# Nanobody variants against a Roseobacteraceae Hint domain protein

The target's only tryptophan lay on a strand in the binding site, between hydrophobic side chains and a pair of arginines. That target was a Hedgehog/Intein (Hint) domain-containing protein from Roseobacteraceae, possibly a single domain of it, and the binder was a 123-residue nanobody.

Target sequence: MDTQHKLVTRDHGLQPILRVSRTRLLRSDLQTHPEFAPVVIPPDAFGPSIPGHHVRLSPNSLVLYRSPRAELYYGTNEVLVPGTVLADPMPLRRPGDSTFVYTQILMQRHELLCVEGMWVGSLFVADFNAVCADEDPKIAAALGAGPAVAARPVLTQAEARALVDQDLGKAQPDLLRDAPKHTP

Starting nanobody: QLQLVETGGGLVKPGGSLRLSCVVSGFLVGYRVMAWVRQAPGKELEWVSTIEPGGLGTYYEDSVRGRFTISTDNAKNTLYLQMSSLKPEDTAVYYCARTELYDDDGSNPKDPWGQGTQVTVSS

The two are predicted to dock like this:
Amino acid sequence: MDTQHKLVTRDHGLQPILRVSRTRLLRSDLQTHPEFAPVVIPPDAFGPSIPGHHVRLSPNSLVLYRSPRAELYYGTNEVLVPGTVLADPMPLRRPGDSTFVYTQILMQRHELLCVEGMWVGSLFVADFNAVCADEDPKIAAALGAGPAVAARPVLTQAEARALVDQDLGKAQPDLLRDAPKHTP
Amino acid sequence: QLQLVETGGGLVKPGGSLRLSCVVSGFLVGYRVMAWVRQAPGKELEWVSTIEPGGLGTYYEDSVRGRFTISTDNAKNTLYLQMSSLKPEDTAVYYCARTELYDDDGSNPKDPWGQGTQVTVSS
């Protein structure tokens, strides 16, 4: 059976999946590397029923964020923000044989894929954590094949937190102008 | 349980119009990214149009831009594709779909396709 599965992407319609990579993490892995724990996006975070239920994303997932304020700072009202800005990491409650599987989708370009009404970036080589690549040869191979140009400007955690806090009315307007080269 | 039913296809002359409908049960179309795709005989699936929740954006393949309009009626939980100025190259089976990548949990991700509705544009 061939690998002709395709996904609807936000920018380029129906596009083929080049590779699906799955990374399995045990609870003990997350105790050693708590930065790999999933973040949990609550229902309605992006509007009614967006998402419709709690969604777990890897902490390095990039999520499309729309903000008129981003137009002022970055020249576009659409930016990509790390999942860690949008939600807290899932708490580790107790020892046990919990496993977590992260699915990464490699496409010809960095694409935006729909997850519960949110647009989430496909595998993007320039932002991928090299630690995961060292532990999974399939991810290292995908990094060598992946696109270097992001679908949208990618904000750092600090830039994204400042933007999101301002949009929610939690912070004064600040000096987070420019930093467009913080991503490749 | 998820179900999508496409209707409204038929035979139409070039320059004519049709409205396709996709009646959905099992989820609310107004809160999901929905798409129309089509497949002409002997060809691969081709994306036609996408609509974002709450009408935040609509997107069209270049060859249909200006001729087709995607919309939803949330009260009827129905997705529409209004097609006008139809051309013979629009001949295909049209499918509606929820454009979802299932969660990272890896459990049985499946979005059903509808059966499709045939559109034939011919003299």

All structures and binding outcomes here are computed predictions, with no measurements behind them. Numbering is sequential along each chain and follows no antibody scheme.

At the start, the target's Trp119 met binder Val33 in CDR1 and Glu52 in CDR2. The binder's framework residues Leu45 and Trp47 covered target Leu14, while CDR3 paired its backbone with target Cys114. Each variant was compared with the working design, the best so far, and only improvements were carried forward.

## 1. Leu101Phe

Leu101Phe appeared neutral for predicted binding and was not kept. In CDR3, leucine had rested against target Ile105 and Val115. Phenylalanine retained Ile105 and the backbone hydrogen bond to target Cys114, but exchanged Val115 for Leu7 and Thr103. Binder Asp103 also gained a hydrogen bond to target Thr103. The two hydrophobic arrangements seemed roughly equivalent.

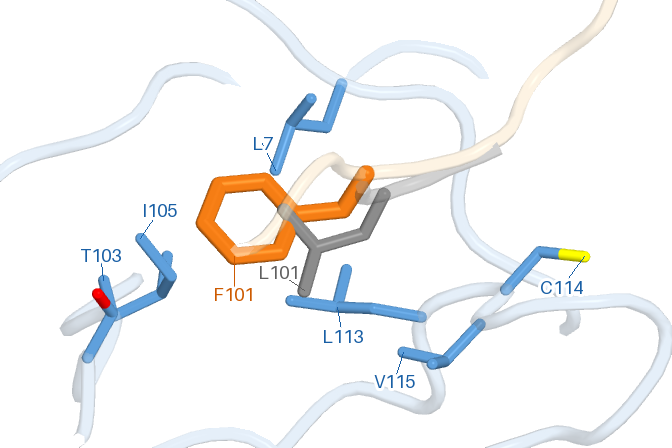
Leu101Phe near target Leu7, Thr103, Ile105 and Val115, with the old side chain gray, the new one orange and target residues blue. Each close-up shows one of several predicted models, with close polar atoms joined by dashes; the text counts only contacts that most of the models share.

## 2. Leu101Tyr + Asp104Asn

With Leu101Tyr + Asp104Asn, predicted binding went down. Binder Leu101 had occupied a hydrophobic patch, whereas Asp104, also in CDR3, had no lasting target contact. The variant could not be placed reliably. Burying tyrosine's hydroxyl may have been costly, but neither change was tested alone.

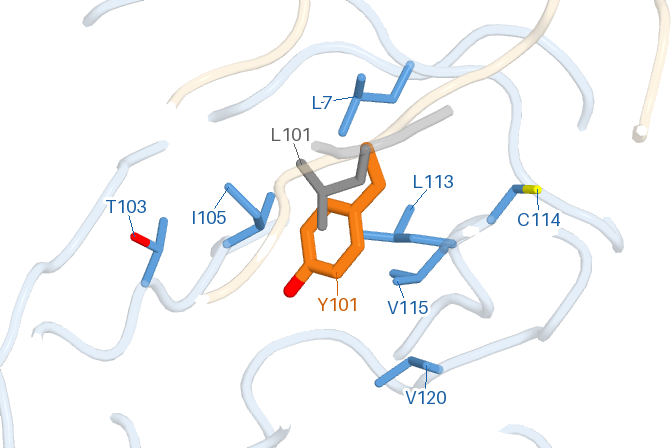
Leu101Tyr among target Leu7, Ile105, Leu113 and Val115.

## 3. Asp111Phe

Introducing Asp111Phe raised the modelled affinity, and this variant became the working design. The CDR3 aspartate had lacked a steady partner, while phenylalanine lay against target Leu7, Val8 and Leu14. Covering those aliphatic side chains with a nonpolar ring probably helped.

The nanobody also shifted. Its Asp103 formed a salt bridge and its Ser107 a backbone hydrogen bond with target Arg22. Binder Glu100 reached target Cys114, and binder Leu101 left target Val115.

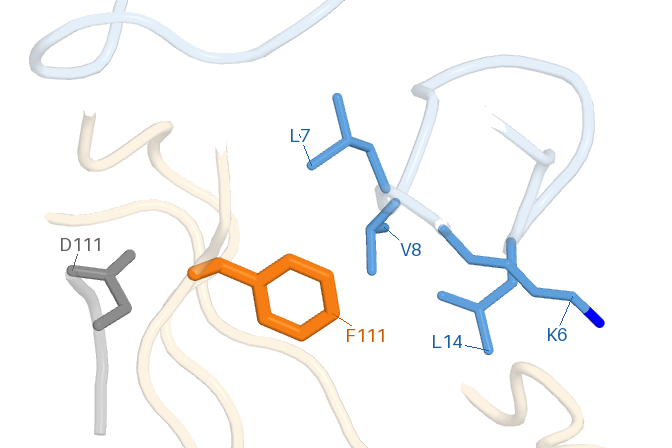
Asp111Phe beside target Leu7, Val8 and Leu14, with the old binder laid onto the new pose.

## 4. Leu101Gln

For Leu101Gln, the computed call was worse binding. Leucine had by now settled against target Leu7 and Leu113, but glutamine only grazed Leu7 and lost the backbone bond to target Cys114. The pose moved, giving binder Arg98 a salt bridge to target Glu116 while breaking the links to target Arg22 and separating binder Pro109 from target Val20. A polar amide seemed poorly suited to this oily patch.

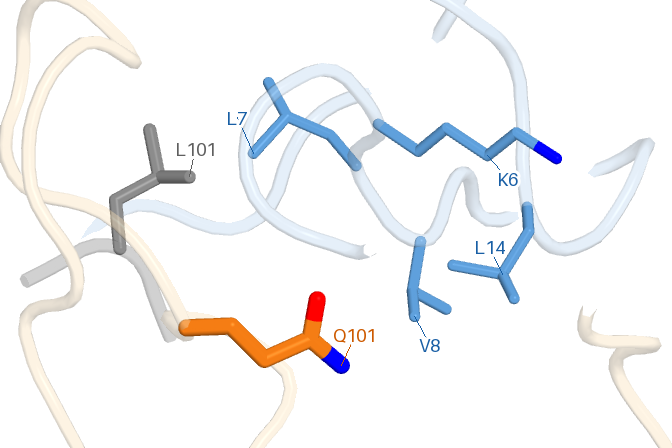
Leu101Gln with target Lys6, Leu7, Val8 and Leu14, the old binder superimposed on the new pose.

## 5. Thr99Met

Had Thr99Met gone ahead, it would have displaced a far better predicted binder. The CDR3 threonine had sat against target Val8, and the variant yielded no dependable pose. Methionine's longer side chain may have exceeded the available room.

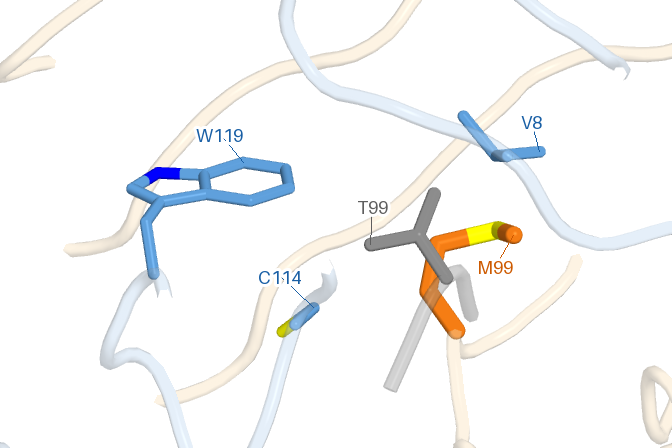
Thr99Met near target Val8, Cys114 and Trp119.

## 6. Gly106Trp

The prediction placed Gly106Trp far below the working design. This CDR3 glycine had only brushed target Arg22, and the variant's placement was uncertain, so contacts did not explain the loss. The loop may have needed glycine's backbone freedom or small size.

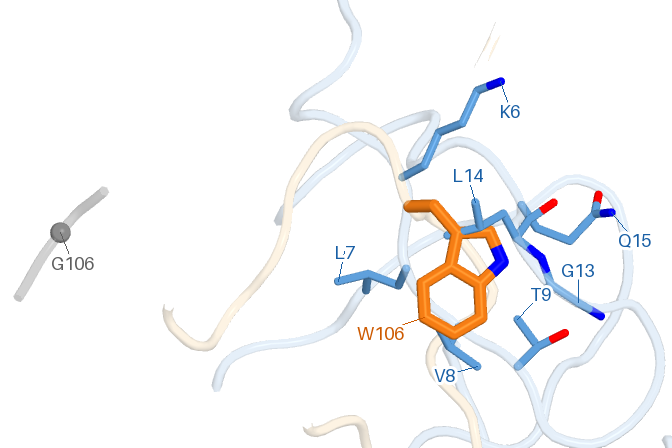
Gly106Trp laid onto the earlier design's pose, near target Lys6, Leu7, Val8 and Leu14.

## 7. Tyr31Leu + Arg32Tyr

In the model, Tyr31Leu + Arg32Tyr appeared to compromise binding severely. In CDR1, Tyr31 had leaned on the target loop at Pro48 and Ser49, and Arg32 had formed a salt bridge with target Glu116. No trustworthy pose emerged. Losing either the ring against proline or the charge pair could have contributed.

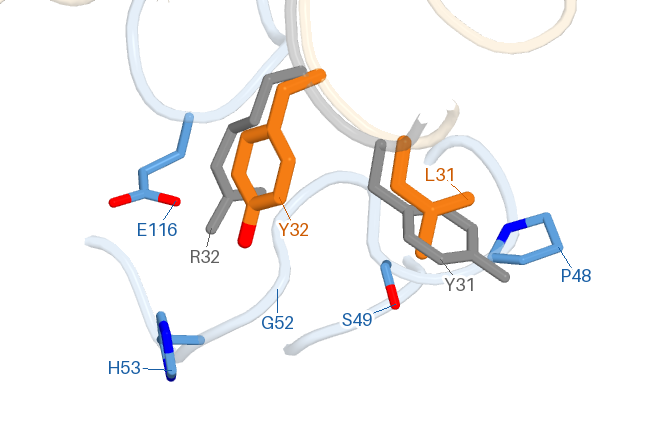
Tyr31Leu + Arg32Tyr beside target Pro48, Ser49 and Glu116.

## 8. Thr99Phe + Pro109Trp

With Thr99Phe + Pro109Trp, expected binding fell sharply. In CDR3, Thr99 had contacted target Val8, and Pro109 had contacted target Val20 and Ile105. The new contacts could not be established. Crowding at position 99 would fit the methionine result, though this pair alone could not show which change mattered.

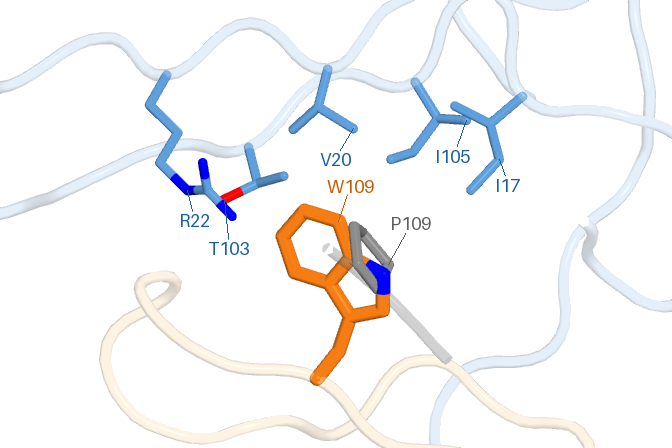
Pro109Trp near target Val20, Arg22 and Ile105.

## 9. Thr99Val + Asn108Leu

Introducing Thr99Val + Asn108Leu raised predicted affinity, and both CDR3 changes joined the working design. Valine preserved the contact with target Val8, replacing threonine's hydroxyl with a methyl at nearly the same size. Asparagine had skimmed target His5 and Val20, whereas leucine nestled against His5 and Ile17. Both changes plausibly improved the nonpolar fit, but their contributions were not separated.

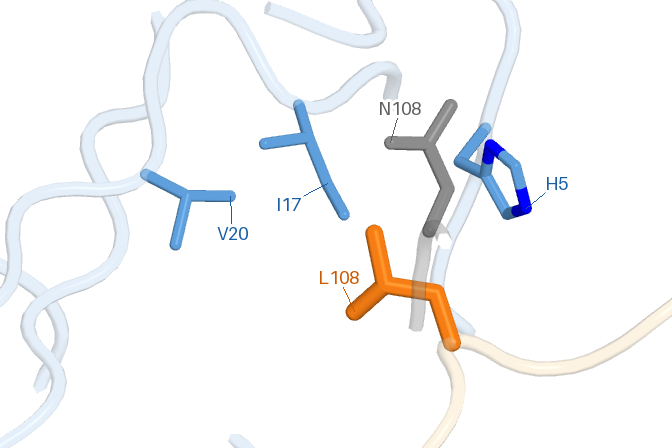
Asn108Leu with target His5, Ile17 and Val20, the old binder overlaid on the new pose.

## 10. Val33Tyr

The computed verdict on Val33Tyr was far worse binding. The CDR1 valine had fitted against target Cys114 and Trp119, and tyrosine left the binder without a convincing placement. Its ring was probably too large for that space.

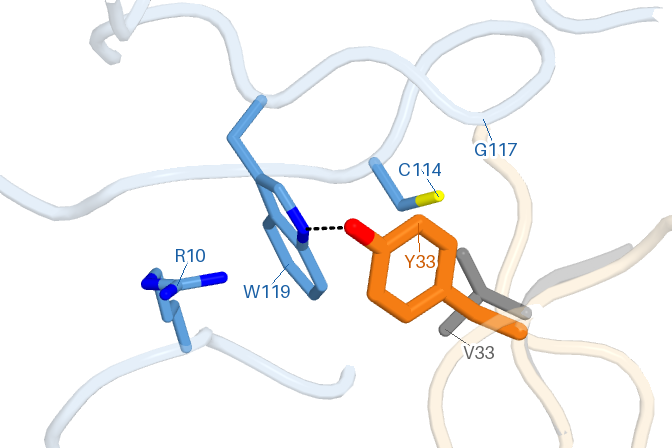
Val33Tyr near target Arg10, Cys114 and Trp119.

## 11. Glu52Asp

Adopting Glu52Asp would have roughly matched the working design's predicted binding, so glutamate stayed. In CDR2, it had formed salt bridges with target Arg10 and Arg66 and a hydrogen bond to Trp119. The shorter aspartate scarcely reached any of them, so the contacts did not account for the tie. Its negative charge may still have attracted the arginines at longer range.

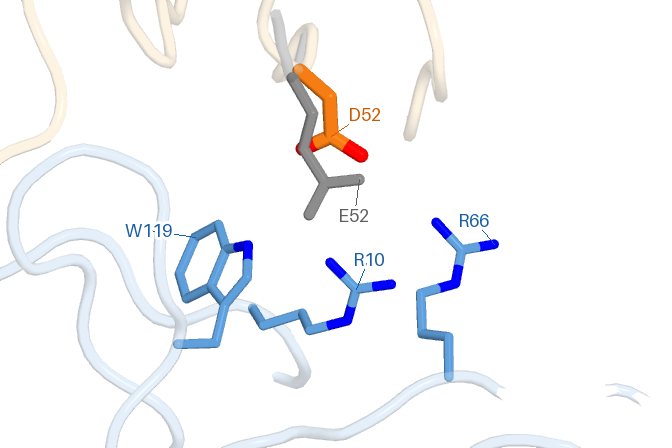
Glu52Asp facing target Arg10, Arg66 and Trp119.

## 12. Tyr31Leu + Val99Met

Modelling placed Tyr31Leu + Val99Met far below the working design. Binder Tyr31 had touched target Pro48 and Ser49, and binder Val99 had touched target Val8. The variant had no reliable pose. Methionine at 99 had already fared badly alone and could have sufficed here, leaving the effect of Tyr31Leu unresolved.

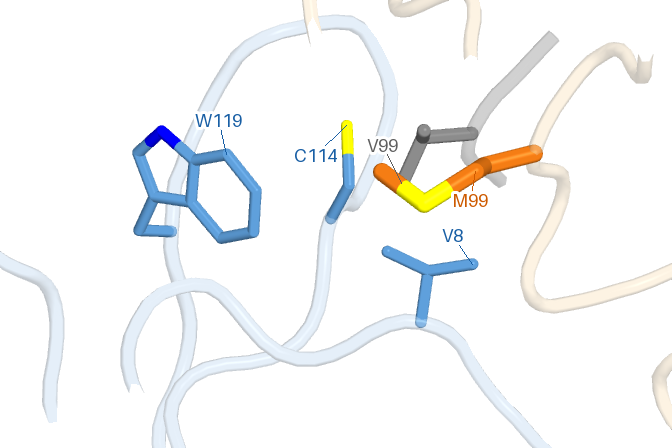
Val99Met beside target Val8, Cys114 and Trp119.

## 13. Pro109Trp

Pro109Trp appeared neutral in the prediction and was not retained. Proline had at this stage rested on target Leu7, while tryptophan found no stable partner. In the shifted pose, binder Lys110 took over Leu7 and hydrogen-bonded to the backbone of target Lys6, perhaps compensating, although binder Leu108 lost target His5. This tolerance pointed to Thr99Phe as the likelier problem in variant 8, though the working design had since changed.

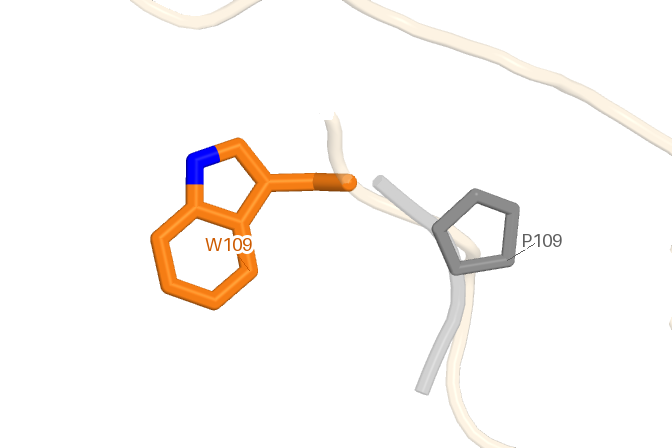
Pro109Trp with the old binder laid onto the new pose and no target residue close enough to draw.

## 14. Val33Phe

With Val33Phe, computed binding dropped steeply. Valine's fit against target Cys114 and Trp119 gave way to an unresolved pose. Because phenylalanine lacks tyrosine's hydroxyl and fared similarly, ring bulk was the more likely cause in both variants.

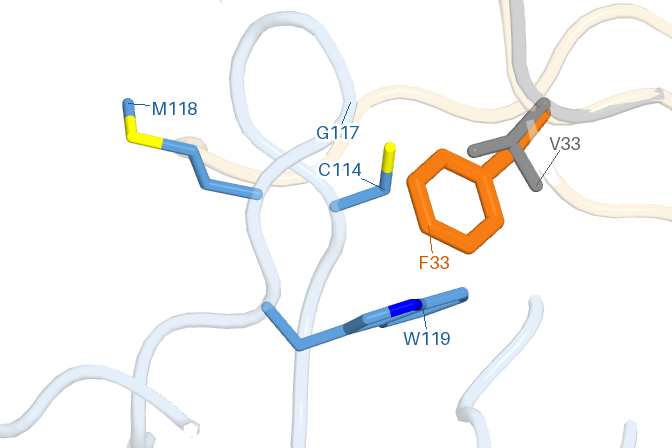
Val33Phe superimposed on the earlier design's pose, near target Cys114, Gly117 and Trp119.

## 15. Glu52Tyr

Introducing Glu52Tyr greatly lowered predicted affinity. It removed the carboxylate that had engaged target Arg10, Arg66 and Trp119, and no credible pose remained. Unlike the tolerated aspartate, tyrosine both erased the charge and added bulk, and either could have mattered.

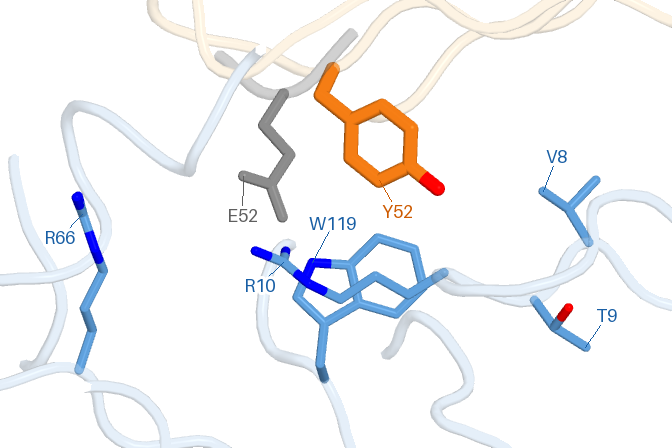
Glu52Tyr among target Arg10, Arg66 and Trp119.

## 16. Leu101Ile

For Leu101Ile, the computed call was better binding, and the change entered the working design. Leucine had most recently contacted target Leu7, Ile105 and Val115. Isoleucine met target Leu7 and Leu113 and preserved the backbone bond to Cys114, while binder Leu56 gained contact with target Arg66. Branching nearer the backbone may have favored the strand-like pairing, although the contacts alone gave no clear reason.

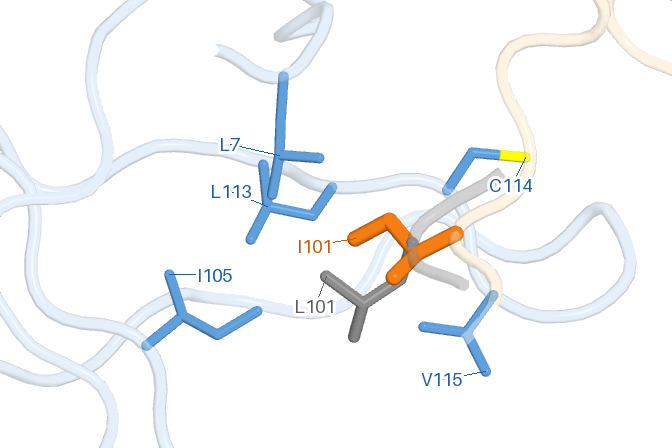
Leu101Ile near target Leu7, Ile105, Leu113, Cys114 and Val115.

## 17. Val33Trp + Tyr59Ile

Had Val33Trp + Tyr59Ile gone ahead, it would have replaced a much stronger predicted binder. Tryptophan kept valine's contact with target Trp119 but lost Cys114. In CDR2, isoleucine could not supply tyrosine's hydrogen bond to target Arg10. The pose shifted, parting binder Tyr31 from target Pro48 and breaking binder Glu52's bonds to target Arg10 and Trp119. Crowding at position 33 would fit the earlier aromatic variants, but neither change was isolated.

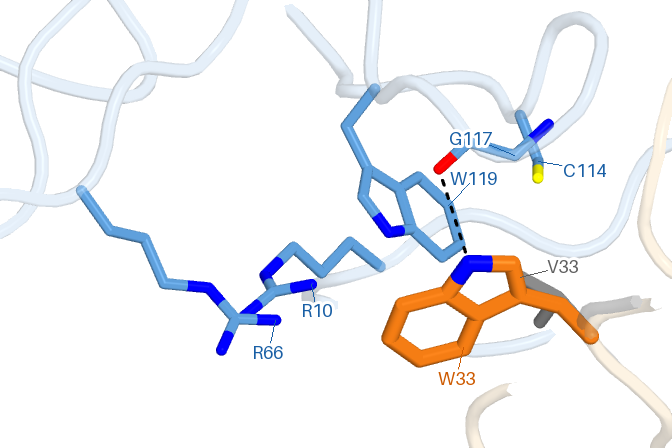
Val33Trp beside target Arg10, Arg66, Cys114 and Trp119.

## The final design and what the target wanted

The best design came from variant 16 and carried Thr99Val + Leu101Ile + Asn108Leu + Asp111Phe, all in CDR3. It was predicted to bind far better than the start, with a confidently modelled interface.

Final sequence: QLQLVETGGGLVKPGGSLRLSCVVSGFLVGYRVMAWVRQAPGKELEWVSTIEPGGLGTYYEDSVRGRFTISTDNAKNTLYLQMSSLKPEDTAVYYCARVEIYDDDGSLPKFPWGQGTQVTVSS

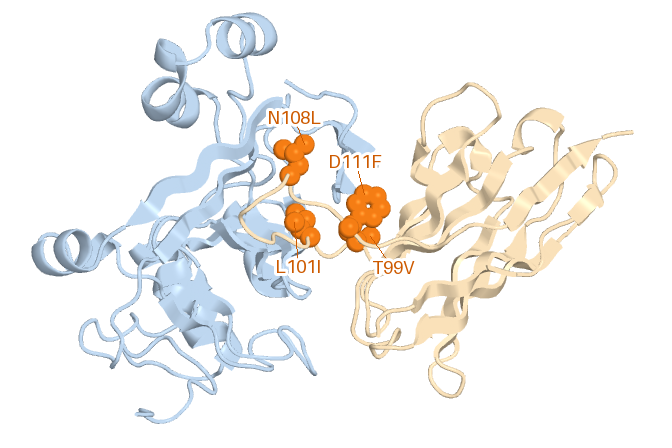
The whole final complex, with the target pale blue, the binder pale orange and side chains that differ from the start as orange spheres.

The predictions favored hydrophobic CDR3 side chains sized to the target's strands. These were phenylalanine at 111 over target Leu7, Val8 and Leu14, and isoleucine at 101 with its backbone bonded to target Cys114. Valine at 99 and leucine at 108 were favored as a pair, the leucine ending against target His5 and Val20. In CDR1, compact Val33 suited the space beside target Trp119.

Around that core, the models preferred an acid at binder position 52, facing target Arg10 and Arg66. They also retained salt bridges from binder Arg32, Glu44 and Asp103 to target Glu116, Lys6 and Arg22, respectively. Binder Tyr31, Tyr59 and the framework covering target Leu14 remained in contact too, although neither these nor those three bridges were tested individually.

The predictions argued against aromatic rings at binder positions 33 and 52, long or bulky side chains at 99, a polar amide at 101 and tryptophan in place of Gly106. Added bulk was favored mainly where it reached a nonpolar target surface with room to receive it.